# Designing a minibinder for a Bacteroides pyrophosphokinase

An arginine projects from a strand of the target, Bacteroides 2-amino-4-hydroxy-6-hydroxymethyldihydropteridine pyrophosphokinase, at a site that also includes hydrophobic side chains and an acidic loop. All structures and binding outcomes here are computed rather than measured.

Target sequence: MHSCLICIGSNYNRKENLLLARRRLTALFPSIRFTGEQETRPLFFRNPALFSNQMARFYTDADAERVVKELKTIEREAGREQGDKKKEKVCLDIDLLVFDDRILRPEDLQREYVRKGLEELK

Starting binder, 67 residues: MSKKEKLAEKIAEKLKKKYGPEEAYPGGMLAILVIADDFDNEKSLKNLAKQLEEFAEKKKKKRKRRR

Computed backbone of the complex, before any changes:
């Protein structure tokens, strides 16, 4: 089995979209543990909408490529529309940060909400 | 204190001493502690520490260039 660490974020319909993510991830990865939600301000977005962020940890027999594919499927279920990127609208982002002993997104480990979430998952 | 916990502490202190508190990536230290619970082997912990050290070194070089 592989150990996975992910981060989840939304700045649009945040309550509904995080609930969607939690439900879908739990169905796919029953061992998943979530942190509490955190509210964050985007530093480099022109769109001032606040984010809701959550961390999670789970185990799977799937490889990293398959995990990423499943995460992207859930993102699309949140209703991504054309022009969302230009408007900096994030219905749902789910990123694989760590897979087993491989750090896939080291820059994200510096973010405050990630550090706080890791303390909860410890 | 378990052998894994002692190793993780040693690695975290090494990063802090060599790169300073901010460059040691406090999130990286916490990631080591979270992952140490998942892996019951010293090899995986050393591999994670090596990756964090490499990332810290790259960031330190980036800051020197911008100064």
């Amino acid at each position: 089995m592989h150990s996975c660490l992910i981060c989840i974020g939304s700045n649009y319909n945040r309550k509904e979209n995080l609930l969607l993510a939690r439900r879908r991830l739990t169905a796919l990865f029953p061992s998943i543990r979530f942190t509490g939600e955190q509210e964050t301000r985007p530093l480099f977005f022109r769109n001032p909408a606040l984010f809701s962020n959550q961390m999670a940890r789970f185990y799977t027999d799937a490889d990293a490529e398959r995990v990423v594919k499943e995460l992207k499927t859930i993102e699309r279920e949140a209703g991504r529309e054309q022009g969302d990127k230009k408007k900096e609208k994030v219905c749902l982002d789910i990123d694989l940060l760590v897979f087993d002993d491989r750090i896939l997104r080291p820059e994200d480990l510096q973010r405050e909400y990630v550090r706080k979430g890791l303390e909860e998952l410890k | 204190m378990s052998k894994k916990e002692k190793l993780a502490e040693k690695i975290a202190e090494k990063l802090k001493k060599k790169y300073g508190p901010e460059e040691a990536y406090p999130g990286g230290m916490l990631a080591i502690l979270v992952i140490a619970d998942d892996f019951d082997n010293e090899k995986s912990l050393k591999n994670l520490a090596k990756q964090l050290e490499e990332f810290a070194e790259k960031k330190k070089k980036k800051r020197k260039r911008r100064r």

On the binder's second helix, D38 forms a salt bridge with that arginine, R57, and hydrogen bonds to target S3 and Y59. The third helix runs along target D101, I103 and Q110. Each mutant changes the binder and is compared with the parent, the best design so far.

## 1. F39->L/N47->H/F55->W

Do these changes damage the interface?

No, predicted binding holds, and the parent stays. Binder H47 packs against target D101 where asparagine makes hydrogen bonds, and binder position 39 shifts from target D100 to D101. W55 meets the same residues as phenylalanine, so the larger ring finds no new partner.

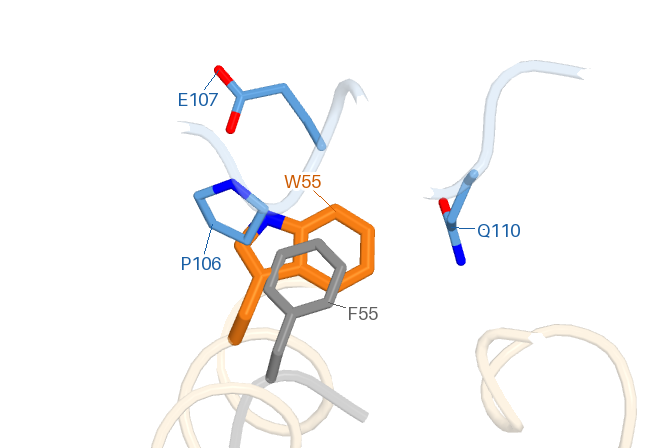
F55->W beside target P106, E107 and Q110, with the old side chain gray, the new one orange and target residues blue. In every panel, a dashed line is a polar contact in that particular model; only those that persist from model to model count as bonds in the text.

## 2. L30->Y/V34->M/D38->S/L52->Y

Does this mutant lose or gain affinity?

It loses predicted affinity and has no reliable placement. Serine lacks the charge that pairs binder D38 with target R57, a plausible cost, but three hydrophobic contact residues change too.

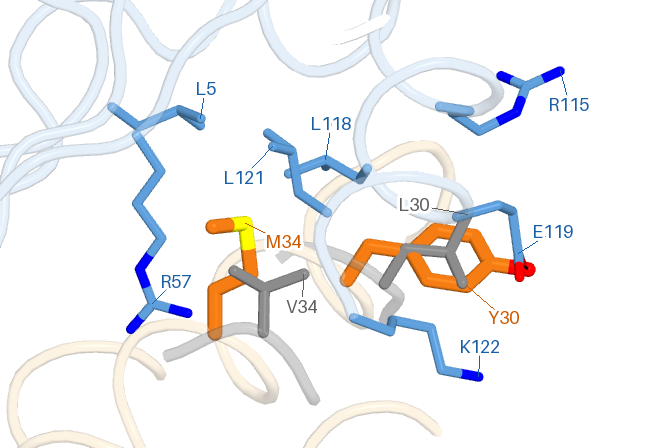
V34->M and L30->Y near target R57, R115, L118 and K122.

## 3. A12->V/A31->L/K59->V

Does this combination improve or spoil binding?

It improves predicted binding and becomes the parent. Binder A31 packs only against target L109, whereas leucine also reaches V98, I103 and L118. Filling this hydrophobic patch is the likeliest benefit, though it is not isolated: binder V12 has no consistent target contact, and V59 only grazes target Q110. Elsewhere, binder S44 gains a hydrogen bond to target D101, while binder V34 and I35 lose some packing.

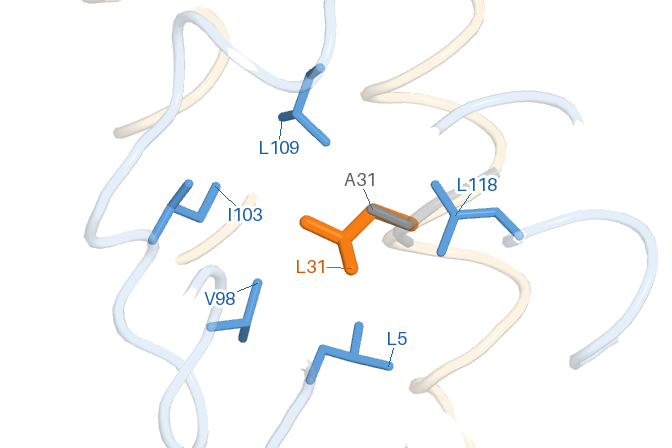
A31->L among target V98, I103, L109 and L118.

## 4. E13->K

Is this a stronger binder, a weaker one, or unchanged?

It is predicted to be weaker. Neither side chain, on the binder's first helix, consistently touches the target. Binder N47 loses its packing against target D101, but the contacts offer no clear explanation.

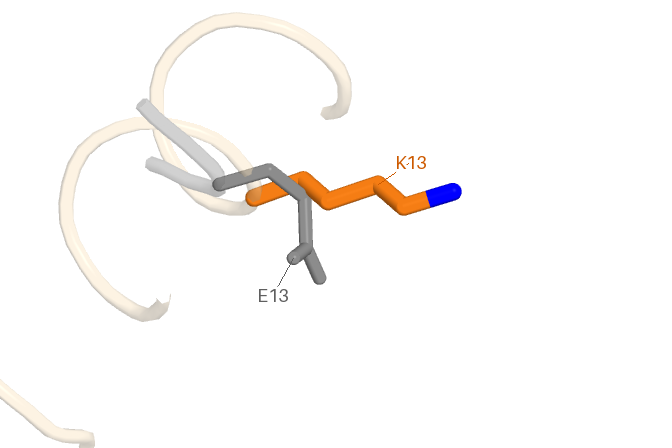
E13->K, with no target residue close enough to draw.

## 5. L31->N/I35->K/Q51->L/F55->A

Is the interface harmed by these changes?

Yes, predicted binding suffers greatly, with no dependable bound arrangement. Binder N31 and K35 bring polar groups toward hydrophobic surface, L51 cannot make glutamine's hydrogen bonds to the target backbone, and A55 lacks the ring that covers target P106. Any of these could contribute.

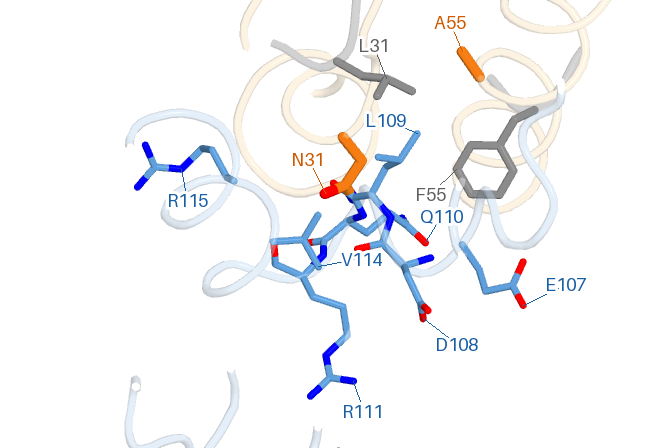
L31->N and F55->A overlaid on the parent's pose, near target E107, L109 and Q110.

## 6. P21->E/S44->R/L48->F/V59->I

Does affinity rise or fall?

Predicted affinity falls. Binder R44 forms a salt bridge with target D101, F48 adds target V98, and I59 rests against target Q110, while E21 has no steady partner. However, binder N47 loses its hydrogen bonds to target D101, and F39 leaves target D100. These losses may outweigh the gains.

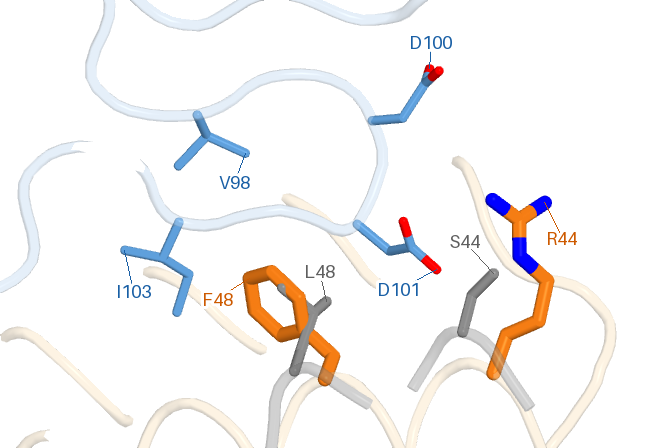
L48->F and S44->R beside target V98, D100, D101 and I103.

## 7. A24->I/F39->K/Q51->I/L52->E

Do these changes help or hinder binding?

They severely hinder predicted binding and leave the placement uncertain. Binder I51 cannot reproduce glutamine's hydrogen bonds to the backbone of target D101 and I103, and E52 puts charge where leucine meets target I103. Both are plausible causes, neither tested alone.

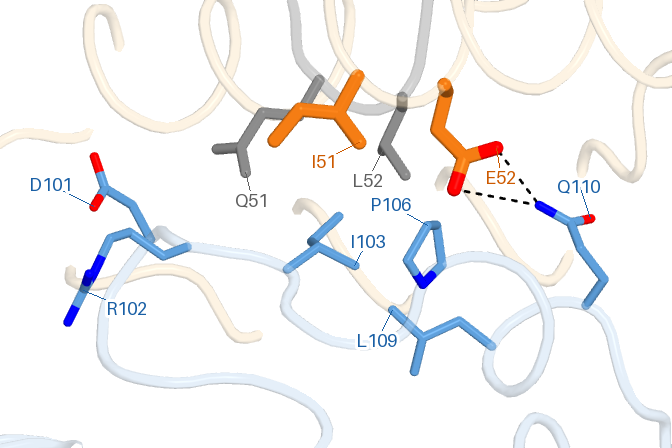
Q51->I and L52->E near target D101, R102 and I103.

## 8. P26->Q

Which describes this mutant: stronger, weaker or unchanged?

Much weaker, by prediction, with no settled pose. Binder P26 only brushes target R115, so lost contact explains little. Proline's rigid backbone may help shape the start of the second helix.

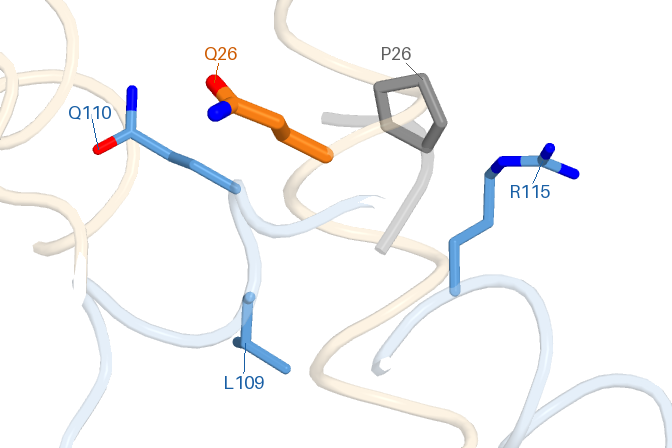
P26->Q overlaid on the parent's pose, near target L109, Q110 and R115.

## 9. L48->R

Does arginine here damage the interface?

Yes, predicted binding suffers badly, and no reliable complex emerges. Binder L48 lies against target D101 and I103. Arginine might seem to suit the aspartate, but its long, charged side chain probably fits poorly against the isoleucine.

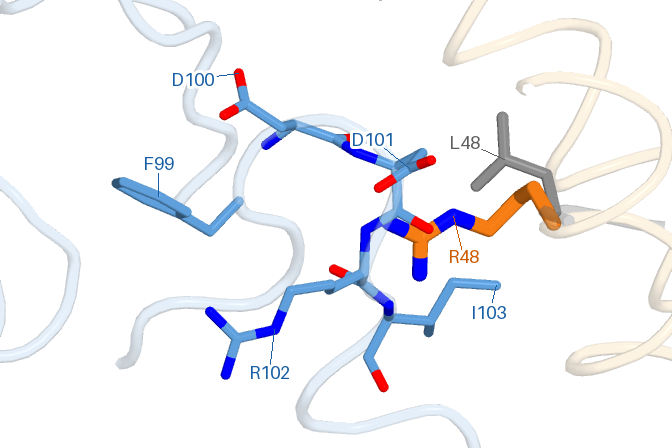
L48->R overlaid on the parent's pose, beside target D100, D101 and I103.

## 10. I11->L/L31->A/V34->I

Is affinity gained or lost?

Predicted affinity drops. Binder A31 keeps target L109 but gives up V98, I103 and L118. Binder I34 retains the backbone hydrogen bond to target R57, and L11 has no steady target contact. Together with mutant 3, this suggests that leucine at 31 matters.

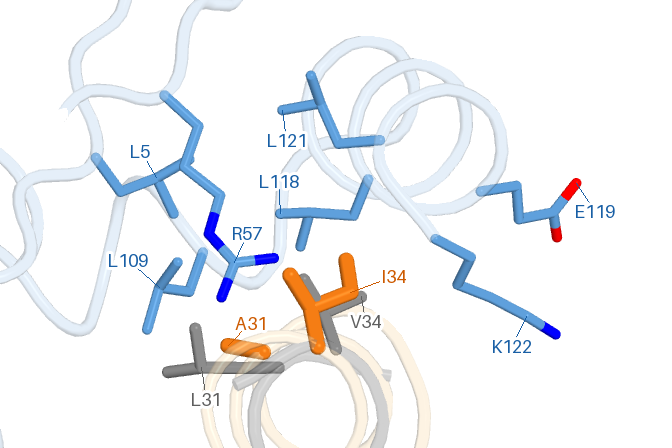
V34->I and L31->A near target R57, L109, L118 and K122.

## 11. A24->G/D38->E/S44->L/V59->T

Does this set improve or spoil binding?

It badly spoils predicted binding, leaving no trustworthy pose. Glutamate keeps binder D38's charge, but its extra length may upset the bonds to target S3, R57 and Y59. Binder L44 also lacks the hydroxyl that bonds to target D101, so the cause remains open.

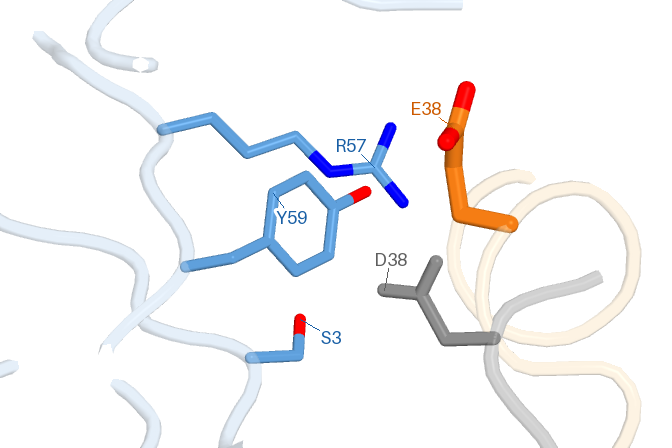
D38->E overlaid on the parent's pose, beside target S3, R57 and Y59.

## 12. G27->Y/L30->F/I35->W

Would you class this binder as stronger, weaker or unchanged?

It is computed to be weaker. Binder Y27 reaches target L109, Q110 and R115, while W35 spreads over target strand residues including L5 and bonds to D100's backbone. Yet binder F30 keeps only target L118, and binder V34 and D38 lose packing. The large rings may displace their neighbours.

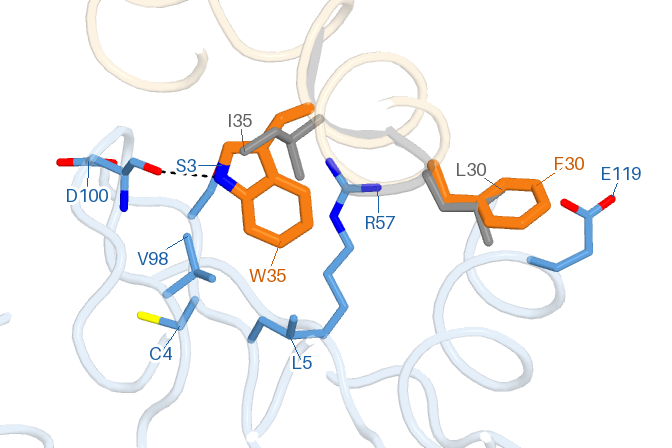
I35->W and L30->F near target L5, R57, D100 and E119.

## 13. G27->F

Does this change hurt the interface?

Yes, predicted binding falls sharply, without a credible placement. Binder G27 sits just within reach of target L109 and L118, so a ring may crowd them. Tyrosine does find room in mutant 12, perhaps because the accompanying changes shift the fit.

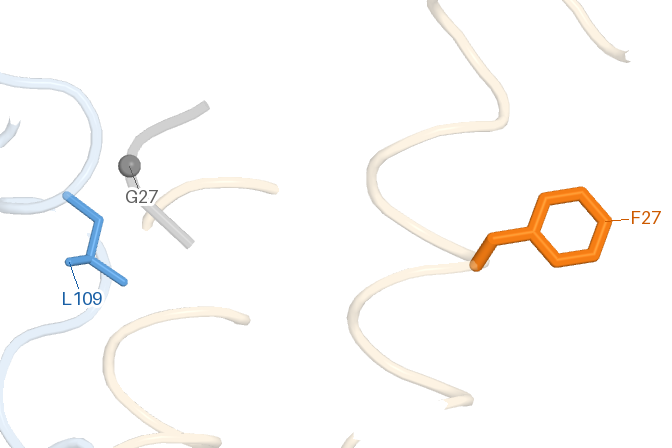
G27->F overlaid on the parent's pose, beside target L109.

## 14. I35->M

Does methionine here lose or gain affinity?

It gains predicted affinity, and this mutant becomes the parent. Binder I35 only skims target R57, V98 and D100, whereas methionine packs against target L5. Tryptophan also reaches L5 in mutant 12, but a slim, flexible chain probably does so with less disruption.

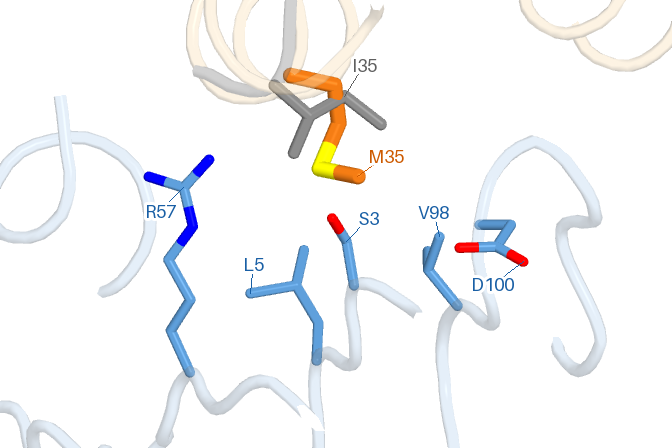
I35->M among target L5, R57, V98 and D100.

## 15. F39->H/S44->K/N47->L/Q51->V

Is binding improved or spoiled?

Predicted binding is far worse, and the pose is unresolved. All four binder positions contact target D101 in the parent. Removing the hydrogen-bonding amides of binder N47 and Q51 is a likely cause, although the other changes may contribute.

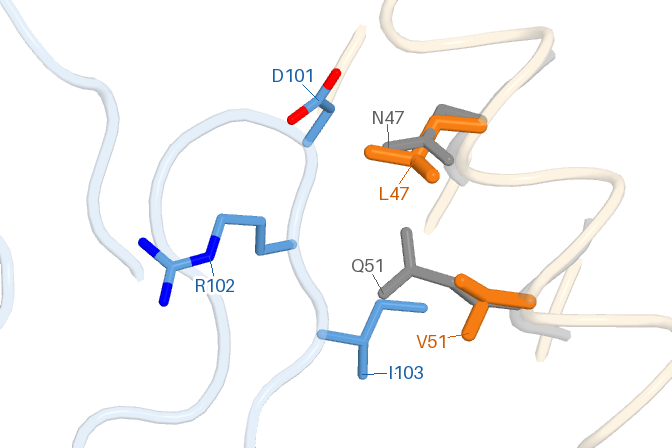
Q51->V and N47->L overlaid on the parent's pose, near target D101, R102 and I103.

## 16. I11->L/L30->I/F39->M/D40->K

Is this binder stronger, weaker or unchanged?

It is predicted to be stronger, and all four changes are kept. Binder I30 retains target R115, L118 and E119, and M39 retains target D100 and D101. Binder L11 and K40 have no steady partners on the target, so contacts do not explain the gain. Replacing D40 with lysine might ease repulsion from the target's acidic loop.

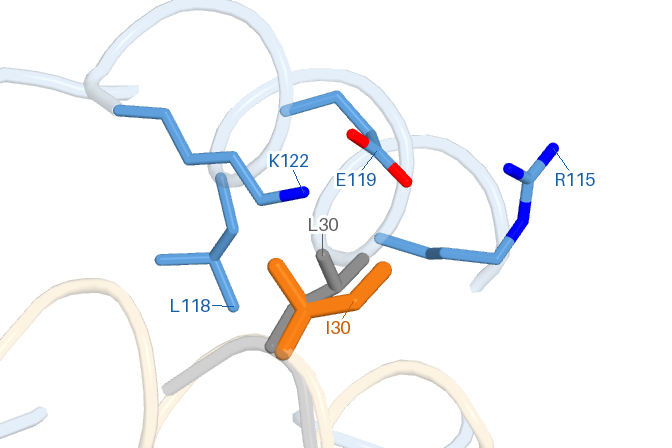
L30->I beside target R115, L118, E119 and K122.

## What this target wants

Mutant 16 is the best design, with far better predicted binding than the start. It carries I11->L/A12->V/L30->I/A31->L/I35->M/F39->M/D40->K/K59->V.

Final sequence: MSKKEKLAEKLVEKLKKKYGPEEAYPGGMILILVMADDMKNEKSLKNLAKQLEEFAEKVKKKRKRRR

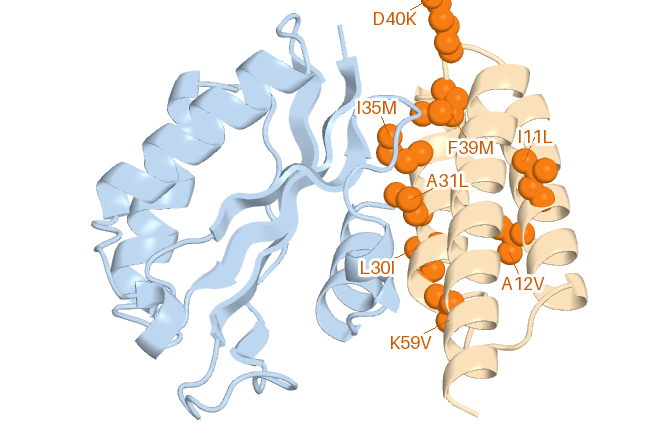
The final complex, with the target pale blue, the binder pale orange and side chains that differ from the start as orange spheres.

On the binder's second helix, the predictions favor medium-sized hydrophobic side chains: leucine at 31 against target V98, I103, L109 and L118, methionine at 35 against target L5, and I30 and V34 against target L118. Only the gain at 35 is isolated by a single change. Binder D38 supplies the short acidic group for target S3, R57 and Y59.

On the third helix, the favored designs keep N47 and Q51 for hydrogen bonds around target D101, leucines at 48 and 52 against target I103, and an aromatic ring at 55 over target P106.

The predictions argue against rings at binder position 27, glutamine at 26, arginine at 48 and lysine at 13. With less certainty, since the evidence comes from combined changes, they also disfavor replacing binder D38 or Q51, or adding contacts at the expense of existing ones.